# A helical minibinder against a MarR family regulator

An aspartate stands out in the binding site of this MarR family winged helix-turn-helix transcriptional regulator from Enterobacterales, placing a negative charge near a stretch of largely hydrophobic helical surface. The starting binder has 93 residues and meets the site with three helices. Every structure and outcome described here is a computational prediction, not a measurement.

Target sequence: MFSSEISEFRYQLTRLARQLRRISQNDPQSWSRMLVVSAIDRMGNNVTPSELAMAEDIYSSNLAVILRQLEEEGMVERKTDATDRRKTRVRLTEKGCSVLAETPR

Starting binder: SEPEQLEAVRRQLAKYRATRARVEKMKNKTLKAQLSELAALLSIILHALLSIIKAGKQPEAYVDQLVSTVERFVKTFDRLVTEAEEIDEAEQQ

The two are predicted to dock like this:
Amino acid sequence: MFSSEISEFRYQLTRLARQLRRISQNDPQSWSRMLVVSAIDRMGNNVTPSELAMAEDIYSSNLAVILRQLEEEGMVERKTDATDRRKTRVRLTEKGCSVLAETPR
Amino acid sequence: SEPEQLEAVRRQLAKYRATRARVEKMKNKTLKAQLSELAALLSIILHALLSIIKAGKQPEAYVDQLVSTVERFVKTFDRLVTEAEEIDEAEQQ
């Protein structure tokens, strides 16, 4: 059944994601940053911080800190929404998309 | 090597994004929702693996194994989306 193939694959993906999270446990903020990057990429690379906070179940203050850090590193940029100038849209930069980000150290 | 590992995962991320775009075009809402859930998990995995490789704290052979697993998963995702597209297309006719 095609539905059972989807369910089996979801199980495999979930197990690998848990494994990768365990590898990353030395820095919990590192995992939170990765979740934000992943969500921006998944949600079409053009999201408001409010949409992102809802999707990732992250307090707005924590998300603001993470987004500012990513922006400072050149991974994320903010743009005024084309149809509503009161809204800010967030996207991954080329550096954030390609993950060619060079660690300064 | 780390440059080769990073390039391999970047290549898979590009393939994943192309496949994800196909999911967004699907008309069958149930299949689209199921595949979108898979896409969300795979996005997390791809970005986590890139972060792990750049941190440089894991044995090279272990990272090679993770990269190989991710390559298989991106291929499986593409296959499932292709099968779902065939079902979606048949429902249009």

The aspartate is target Asp41. Each candidate is compared with the parent sequence, the best design up to that point, and all replacements are in the binder.

## The edges of the interface

Lysine in place of Glu83, on helix 3, is predicted to be neutral. Both side chains pack against target Phe2, and lysine turns a like-charge pairing with target Glu5 into a salt bridge. Binder His47 meanwhile loses touch with target Val37. The new ion pair may be too exposed to add much, and the parent sequence stands.

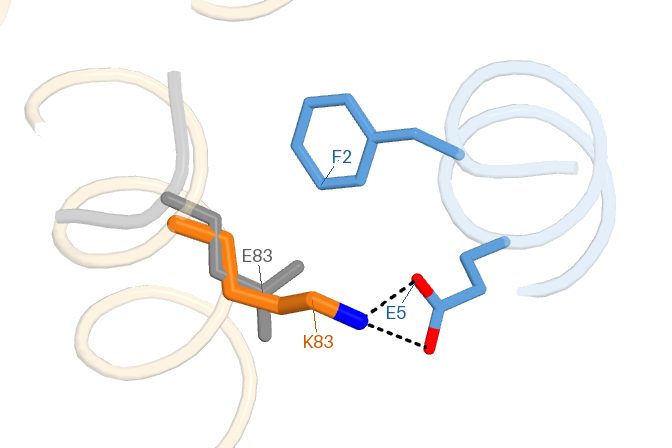
Lysine in place of Glu83 beside target Phe2 and Glu5, with the old side chain gray, the new one orange and target residues blue. Here and below, any dashes link polar atoms that lie close in one sampled model; only those that persist from model to model count as bonds in the text.

With lysine in place of Ala55, on helix 2, predicted binding is about the same. Alanine has no steady contact, whereas lysine reaches target Asp27. This salt bridge also brings no evident gain and is not kept.

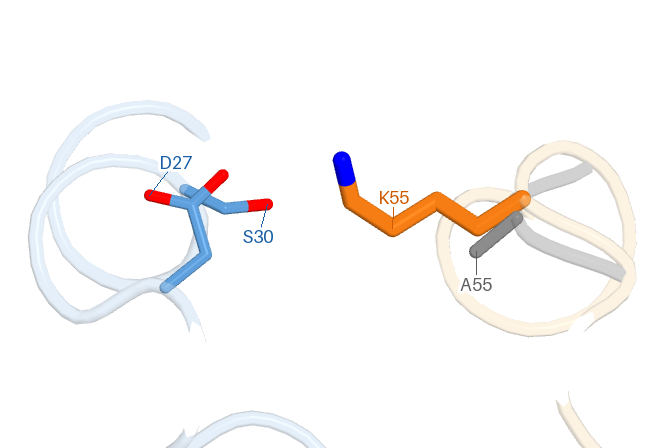
Lysine in place of Ala55, with target Asp27 and Ser30.

## The central helices and the Asp41 region

A candidate combining glutamate in place of Gln12, aspartate in place of Ile44, alanine in place of Lys54 and tyrosine in place of Phe73 is expected to be a stronger binder. Asp44 gives up packing on target Trp31 and Met34 but adds a hydrogen bond to target Ser38. Tyr73 keeps the contacts of phenylalanine, position 54 trades target Val99 for Leu100, and position 12 still has no steady partner. The new hydrogen bond may help, though no replacement is isolated. All four enter the parent sequence.

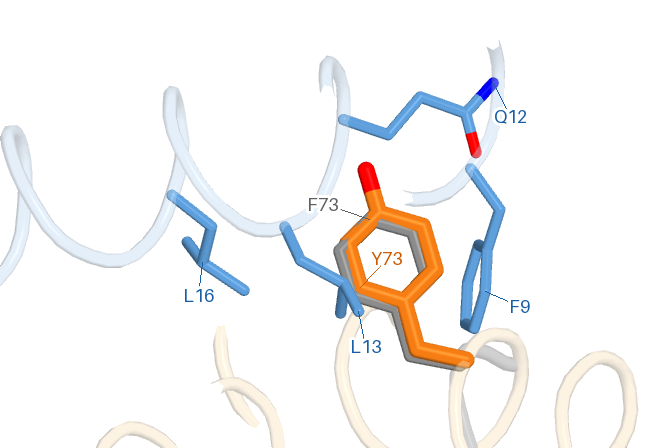
Tyrosine in place of Phe73, with target Phe9, Gln12, Leu13 and Leu16.

Phenylalanine in place of Tyr16, on helix 1, is predicted to be deleterious. Tyrosine only grazes target Arg42, yet without its hydroxyl the binder shifts, and binder Arg17 and Arg20 both lose their salt bridges to target Asp41. Those losses probably outweigh new packing on target Trp31 and Leu35. Tyr16 stays.

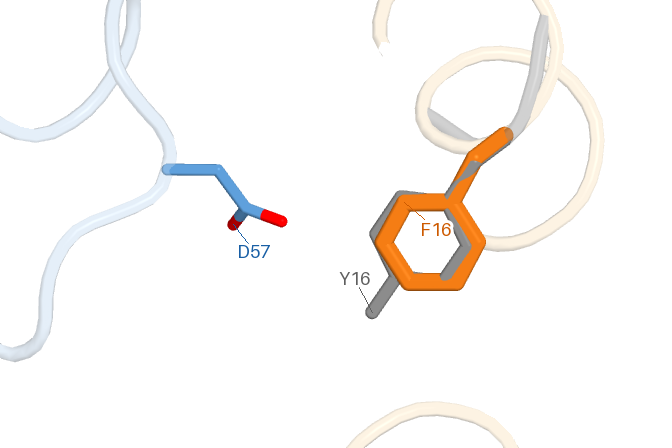
Phenylalanine in place of Tyr16, with target Asp57 and the old binder laid onto the new pose.

Predicted binding is weaker with lysine in place of Arg20. Arginine forms a salt bridge with target Asp41 and a hydrogen bond to its backbone, while lysine engages only target Arg42. Positive charge alone appears insufficient, perhaps because the longer, forked arginine is needed to reach the aspartate. Arg20 is retained.

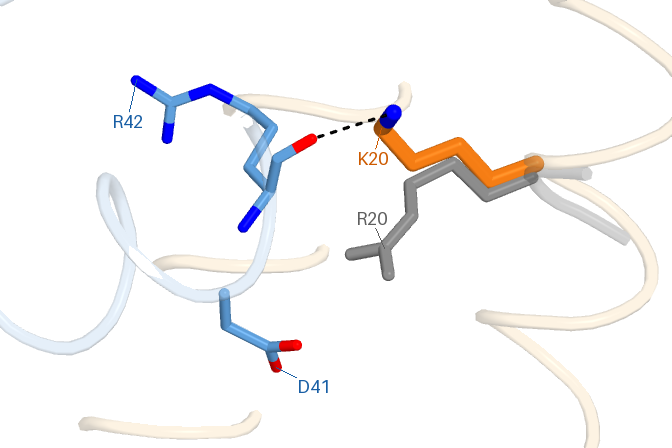
Lysine in place of Arg20, with target Asp41 and Arg42.

The next candidate has lysine in place of Arg20, leucine in place of Ala40, tyrosine in place of Leu42 and glycine in place of Leu80, and is expected to be a much weaker binder. No reliable binding arrangement emerges, so new contacts cannot be read. In the parent sequence, Ala40 lies against target Arg42 and Leu80 covers target Phe2, Glu5 and Phe9. Crowding and lost packing may compound the cost of lysine, and the set is discarded.

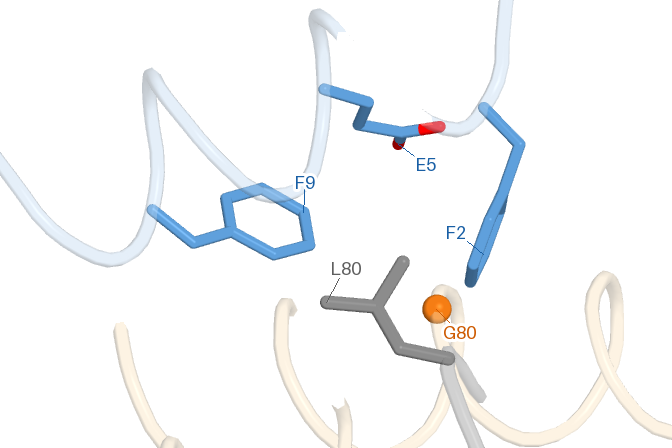
Glycine in place of Leu80, with target Phe2, Glu5 and Phe9.

Tyrosine in place of His47, on helix 2, is predicted to be beneficial. It preserves the hydrogen bond to target Asp41 and the packing on target Met34, Val37 and Ser38, and extends to target Val99. Binder Arg20 now also packs on the aspartate, and binder Ser51 gains a hydrogen bond to target Ser30. A larger ring that still donates a hydrogen bond seems to suit this partly polar pocket. Tyr47 joins the parent sequence.

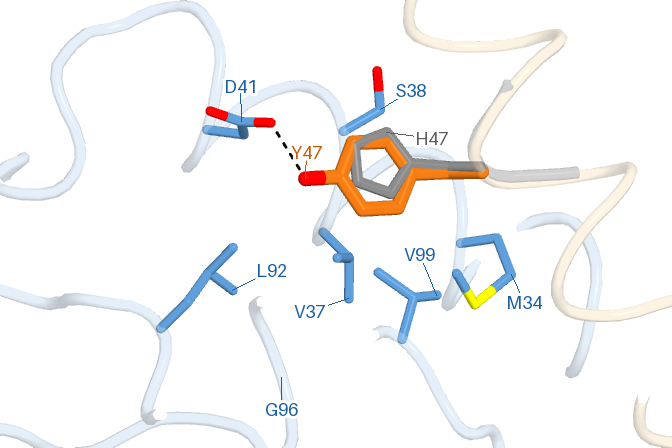
Tyrosine in place of His47, with target Met34, Val37, Ser38, Asp41, Leu92, Gly96 and Val99.

## The leucine-rich face of the target

Isoleucine in place of Leu41 leaves predicted binding about level. Either isomer packs on target Leu13, suggesting some tolerance of shape. Binder Arg10 loses a hydrogen bond to the backbone of target Ser98 without evident cost, and leucine remains.

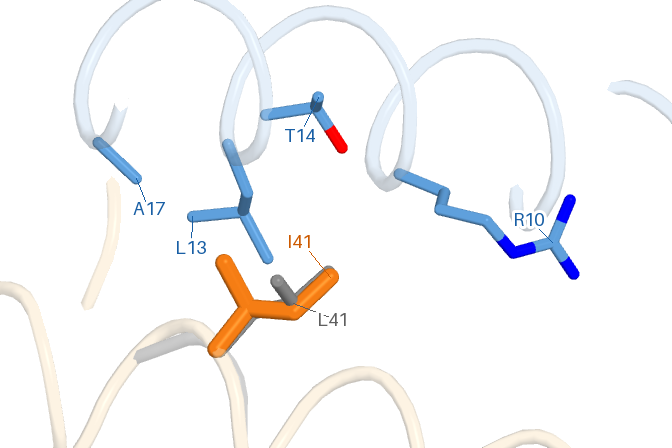
Isoleucine in place of Leu41, with target Arg10, Leu13, Thr14 and Ala17.

With phenylalanine in place of Ile45, the candidate is expected to be a weaker binder. Isoleucine sits among target Leu13, Leu16, Ala17 and Leu20, but the ring reaches only Leu16 and Leu20. Binder Leu38 also separates from target Leu13. A rigid aromatic group probably fits poorly between these helices, so Ile45 is kept.

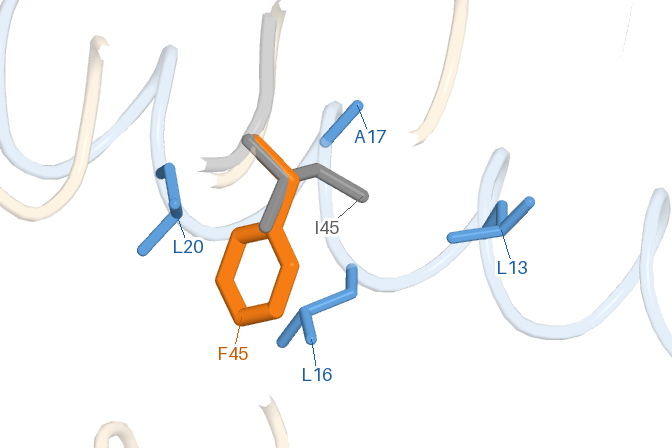
Phenylalanine in place of Ile45, with target Leu13, Leu16, Ala17 and Leu20.

## The flanks of the site

Serine in place of binder Leu13 is predicted to be deleterious and is not adopted. Leucine merely brushes target Asp41 and Cys97, and serine makes no steady contact. However, binder Arg20 stops packing on target Asp41 and Arg42, and binder Arg10 loses its bond to target Ser98. The leucine may help hold helix 1 in position.

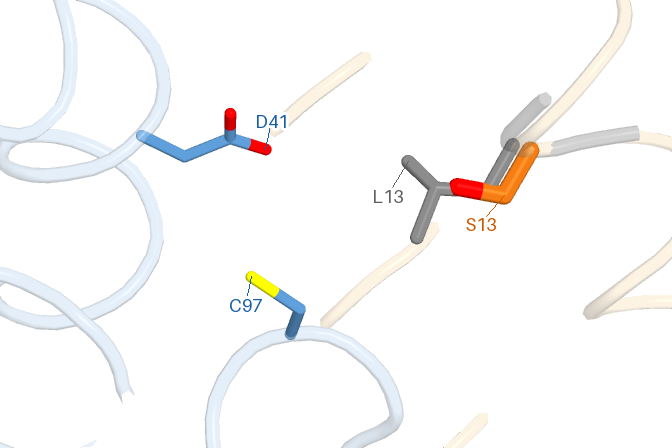
Serine in place of binder Leu13, with target Asp41 and Cys97.

Predicted binding is far weaker with methionine in place of Arg17, glutamate in place of Thr76, tryptophan in place of Leu80 and tyrosine in place of Ile87. Methionine cannot maintain the salt bridge to target Asp41, and binder Arg20 again loses packing. Glu76 stays against target Phe9, Trp80 adds target Ile6, and Tyr87 moves from target Phe2 to Met1. The lost salt bridge is a plausible cause, but the effects cannot be separated. None is carried forward.

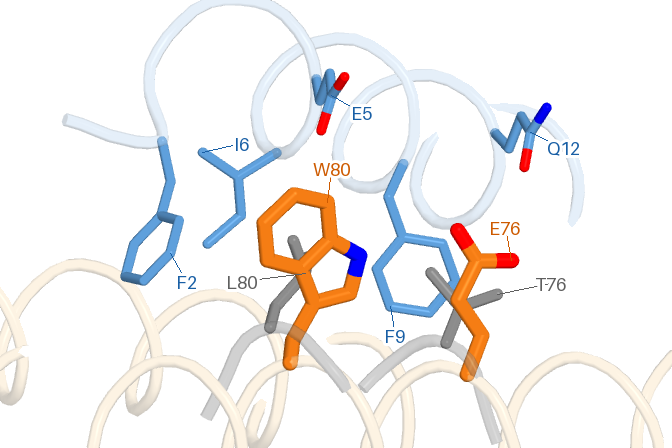
Tryptophan in place of Leu80 and glutamate in place of Thr76, with target Phe2, Glu5, Ile6, Phe9 and Gln12.

Phenylalanine in place of Leu66, on helix 3, is predicted to be neutral. Packing spreads from target Leu20 to include Leu16, Gln19 and Ile23, but binder Tyr62 loses its hydrogen bond to target Gln19 and binder Tyr47 leaves target Val99. The changes may cancel, and the parent sequence is unaltered.

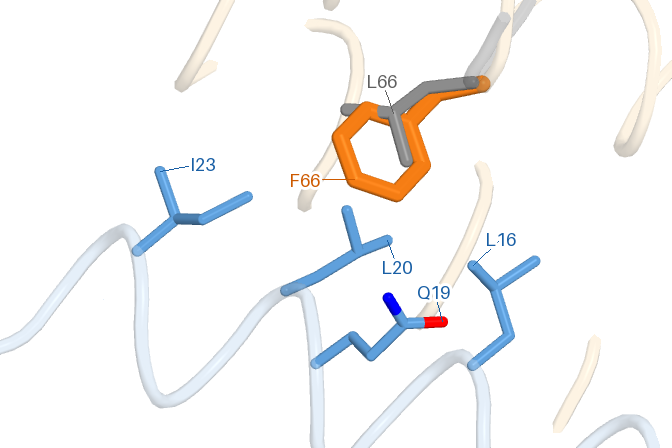
Phenylalanine in place of Leu66, with target Leu16, Gln19, Leu20 and Ile23.

Tryptophan in place of Gln58, in the loop after helix 2, makes little difference to predicted binding. The large ring finds only the partner that glutamine already has, target Ile23, so Gln58 stays.

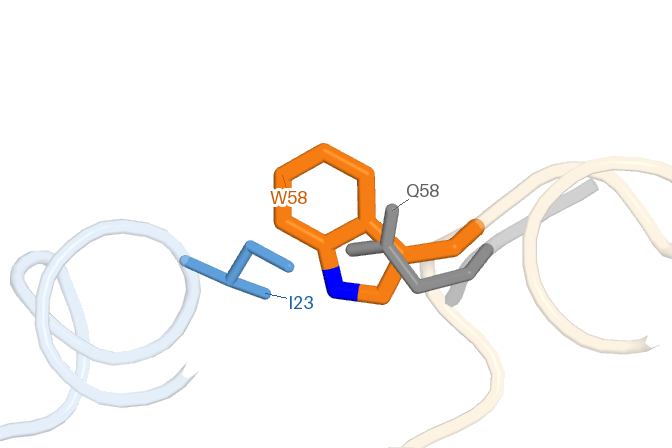
Tryptophan in place of Gln58, with target Ile23.

A candidate with tyrosine in place of Val70, on helix 3, is expected to be a weaker binder and is set aside. Valine lightly touches target Leu16, while tyrosine finds no steady partner. Binder Arg20 also loses its packing on target Asp41 and Arg42, a distant effect that the local contacts do not explain.

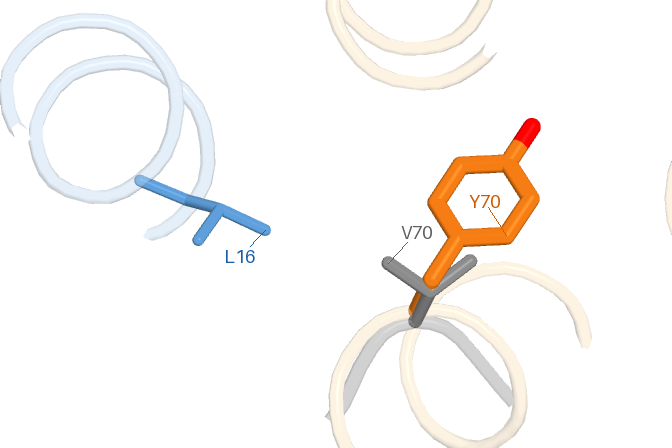
Tyrosine in place of Val70, with target Leu16.

## Helix 2 and its neighbors

Tyrosine in place of Arg17, isoleucine in place of Asp44, phenylalanine in place of Tyr47 and alanine in place of Ser51 are together predicted to be strongly deleterious. Tyr17 offers target Asp41 a hydrogen bond but no salt bridge, and Phe47 has no hydroxyl to donate to it. Ile44 and Ala51 give up hydrogen bonds to target Ser38 and Ser30, respectively. Nonpolar packing apparently cannot substitute for this polar network, although individual costs are unknown. The parent sequence stands.

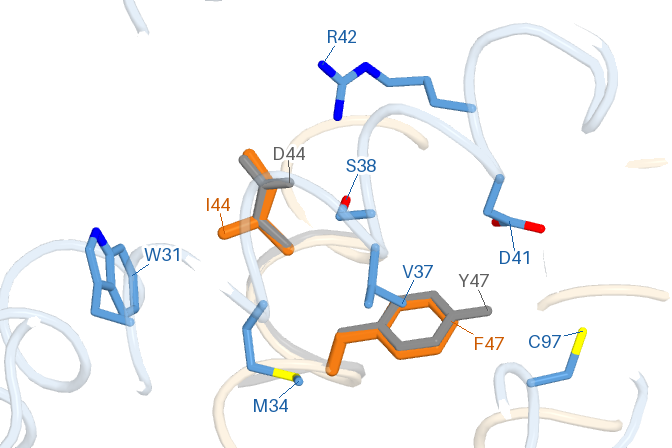
Phenylalanine in place of Tyr47 and isoleucine in place of Asp44, with target Trp31, Met34, Val37, Ser38, Asp41, Arg42 and Cys97.

Phenylalanine in place of Gln58 is predicted to be neutral and is not retained. Like glutamine and tryptophan, it rests on target Ile23, which suggests that this loop position gains little from an aromatic ring.

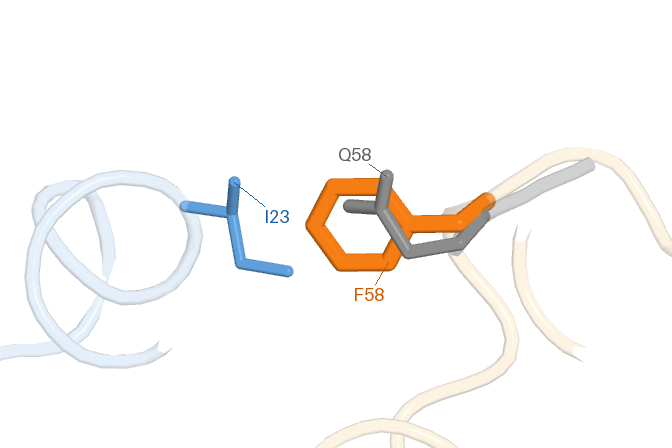
Phenylalanine in place of Gln58, with target Ile23.

With methionine in place of Ile45, predicted binding is essentially unchanged. Methionine loses target Leu13, as phenylalanine does, but keeps Ala17 along with Leu16 and Leu20. Its flexible chain may adapt where a ring cannot. Isoleucine remains in the parent sequence.

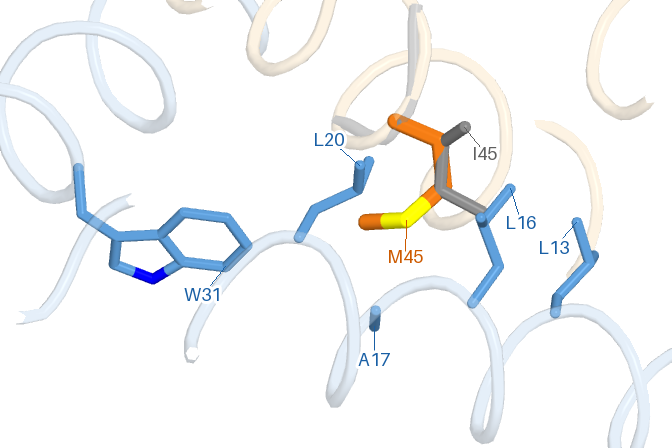
Methionine in place of Ile45, with target Leu13, Leu16, Ala17, Leu20 and Trp31.

Predicted binding is stronger with proline in place of Ala48. Alanine touches target Leu20 and Trp31, whereas proline packs on Trp31 and Met34. Binder Leu49 takes over the Leu20 contact and binder Leu41 gains target Arg10, although binder Asp44 loses its backbone hydrogen bond to target Ser38. Proline usually disrupts helices, but here a local adjustment may seat helix 2 more closely. Pro48 is carried forward.

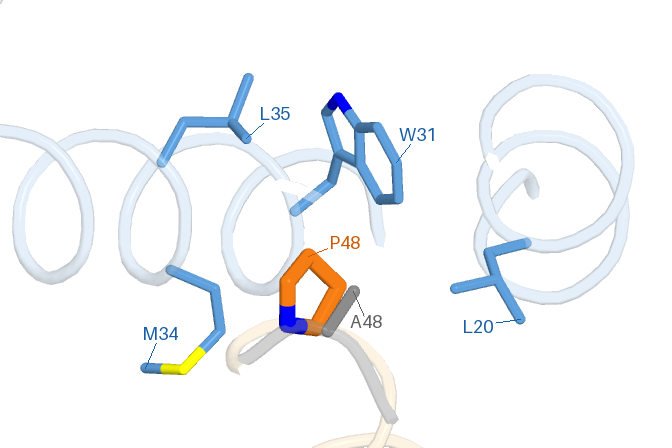
Proline in place of Ala48, with target Leu20, Trp31, Met34 and Leu35.

## The complete interface

The best design carries Glu12, Asp44, Tyr47, Pro48, Ala54 and Tyr73. It has a confidently modelled interface and is expected to be a much stronger binder than the starting design.

Final binder: SEPEQLEAVRRELAKYRATRARVEKMKNKTLKAQLSELAALLSDILYPLLSIIAAGKQPEAYVDQLVSTVERYVKTFDRLVTEAEEIDEAEQQ

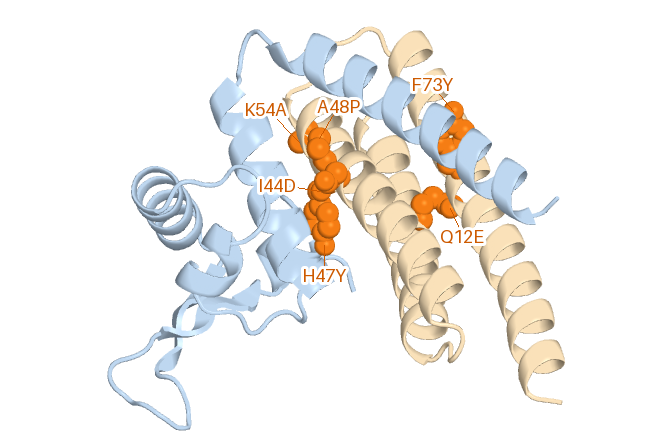
The final complex, with the target pale blue, the binder pale orange and side chains that differ from the start as orange spheres.

The predictions favor a binder that surrounds target Asp41, with arginines at binder positions 17 and 20 and a hydrogen-bonding tyrosine at 47. Nearby, binder Asp44 pairs with target Ser38 and Arg42, and binder Ser51 with target Ser30, though neither is tested alone. The hydrophobic face is suited by aliphatic side chains at binder positions 41 and 45 and by a compact proline at 48, against target Trp31 and Met34. Binder Leu38, Tyr73 and Leu80 continue the packing over target Phe9.

The predictions disfavor lysine at binder position 20, aromatic rings at 45 or 70, and removing the polar groups around the aspartate together. They also favor keeping binder Leu13 and Tyr16, despite their slight direct contact. Extra salt bridges at the edges and larger rings at 58 or 66 bring no predicted gain.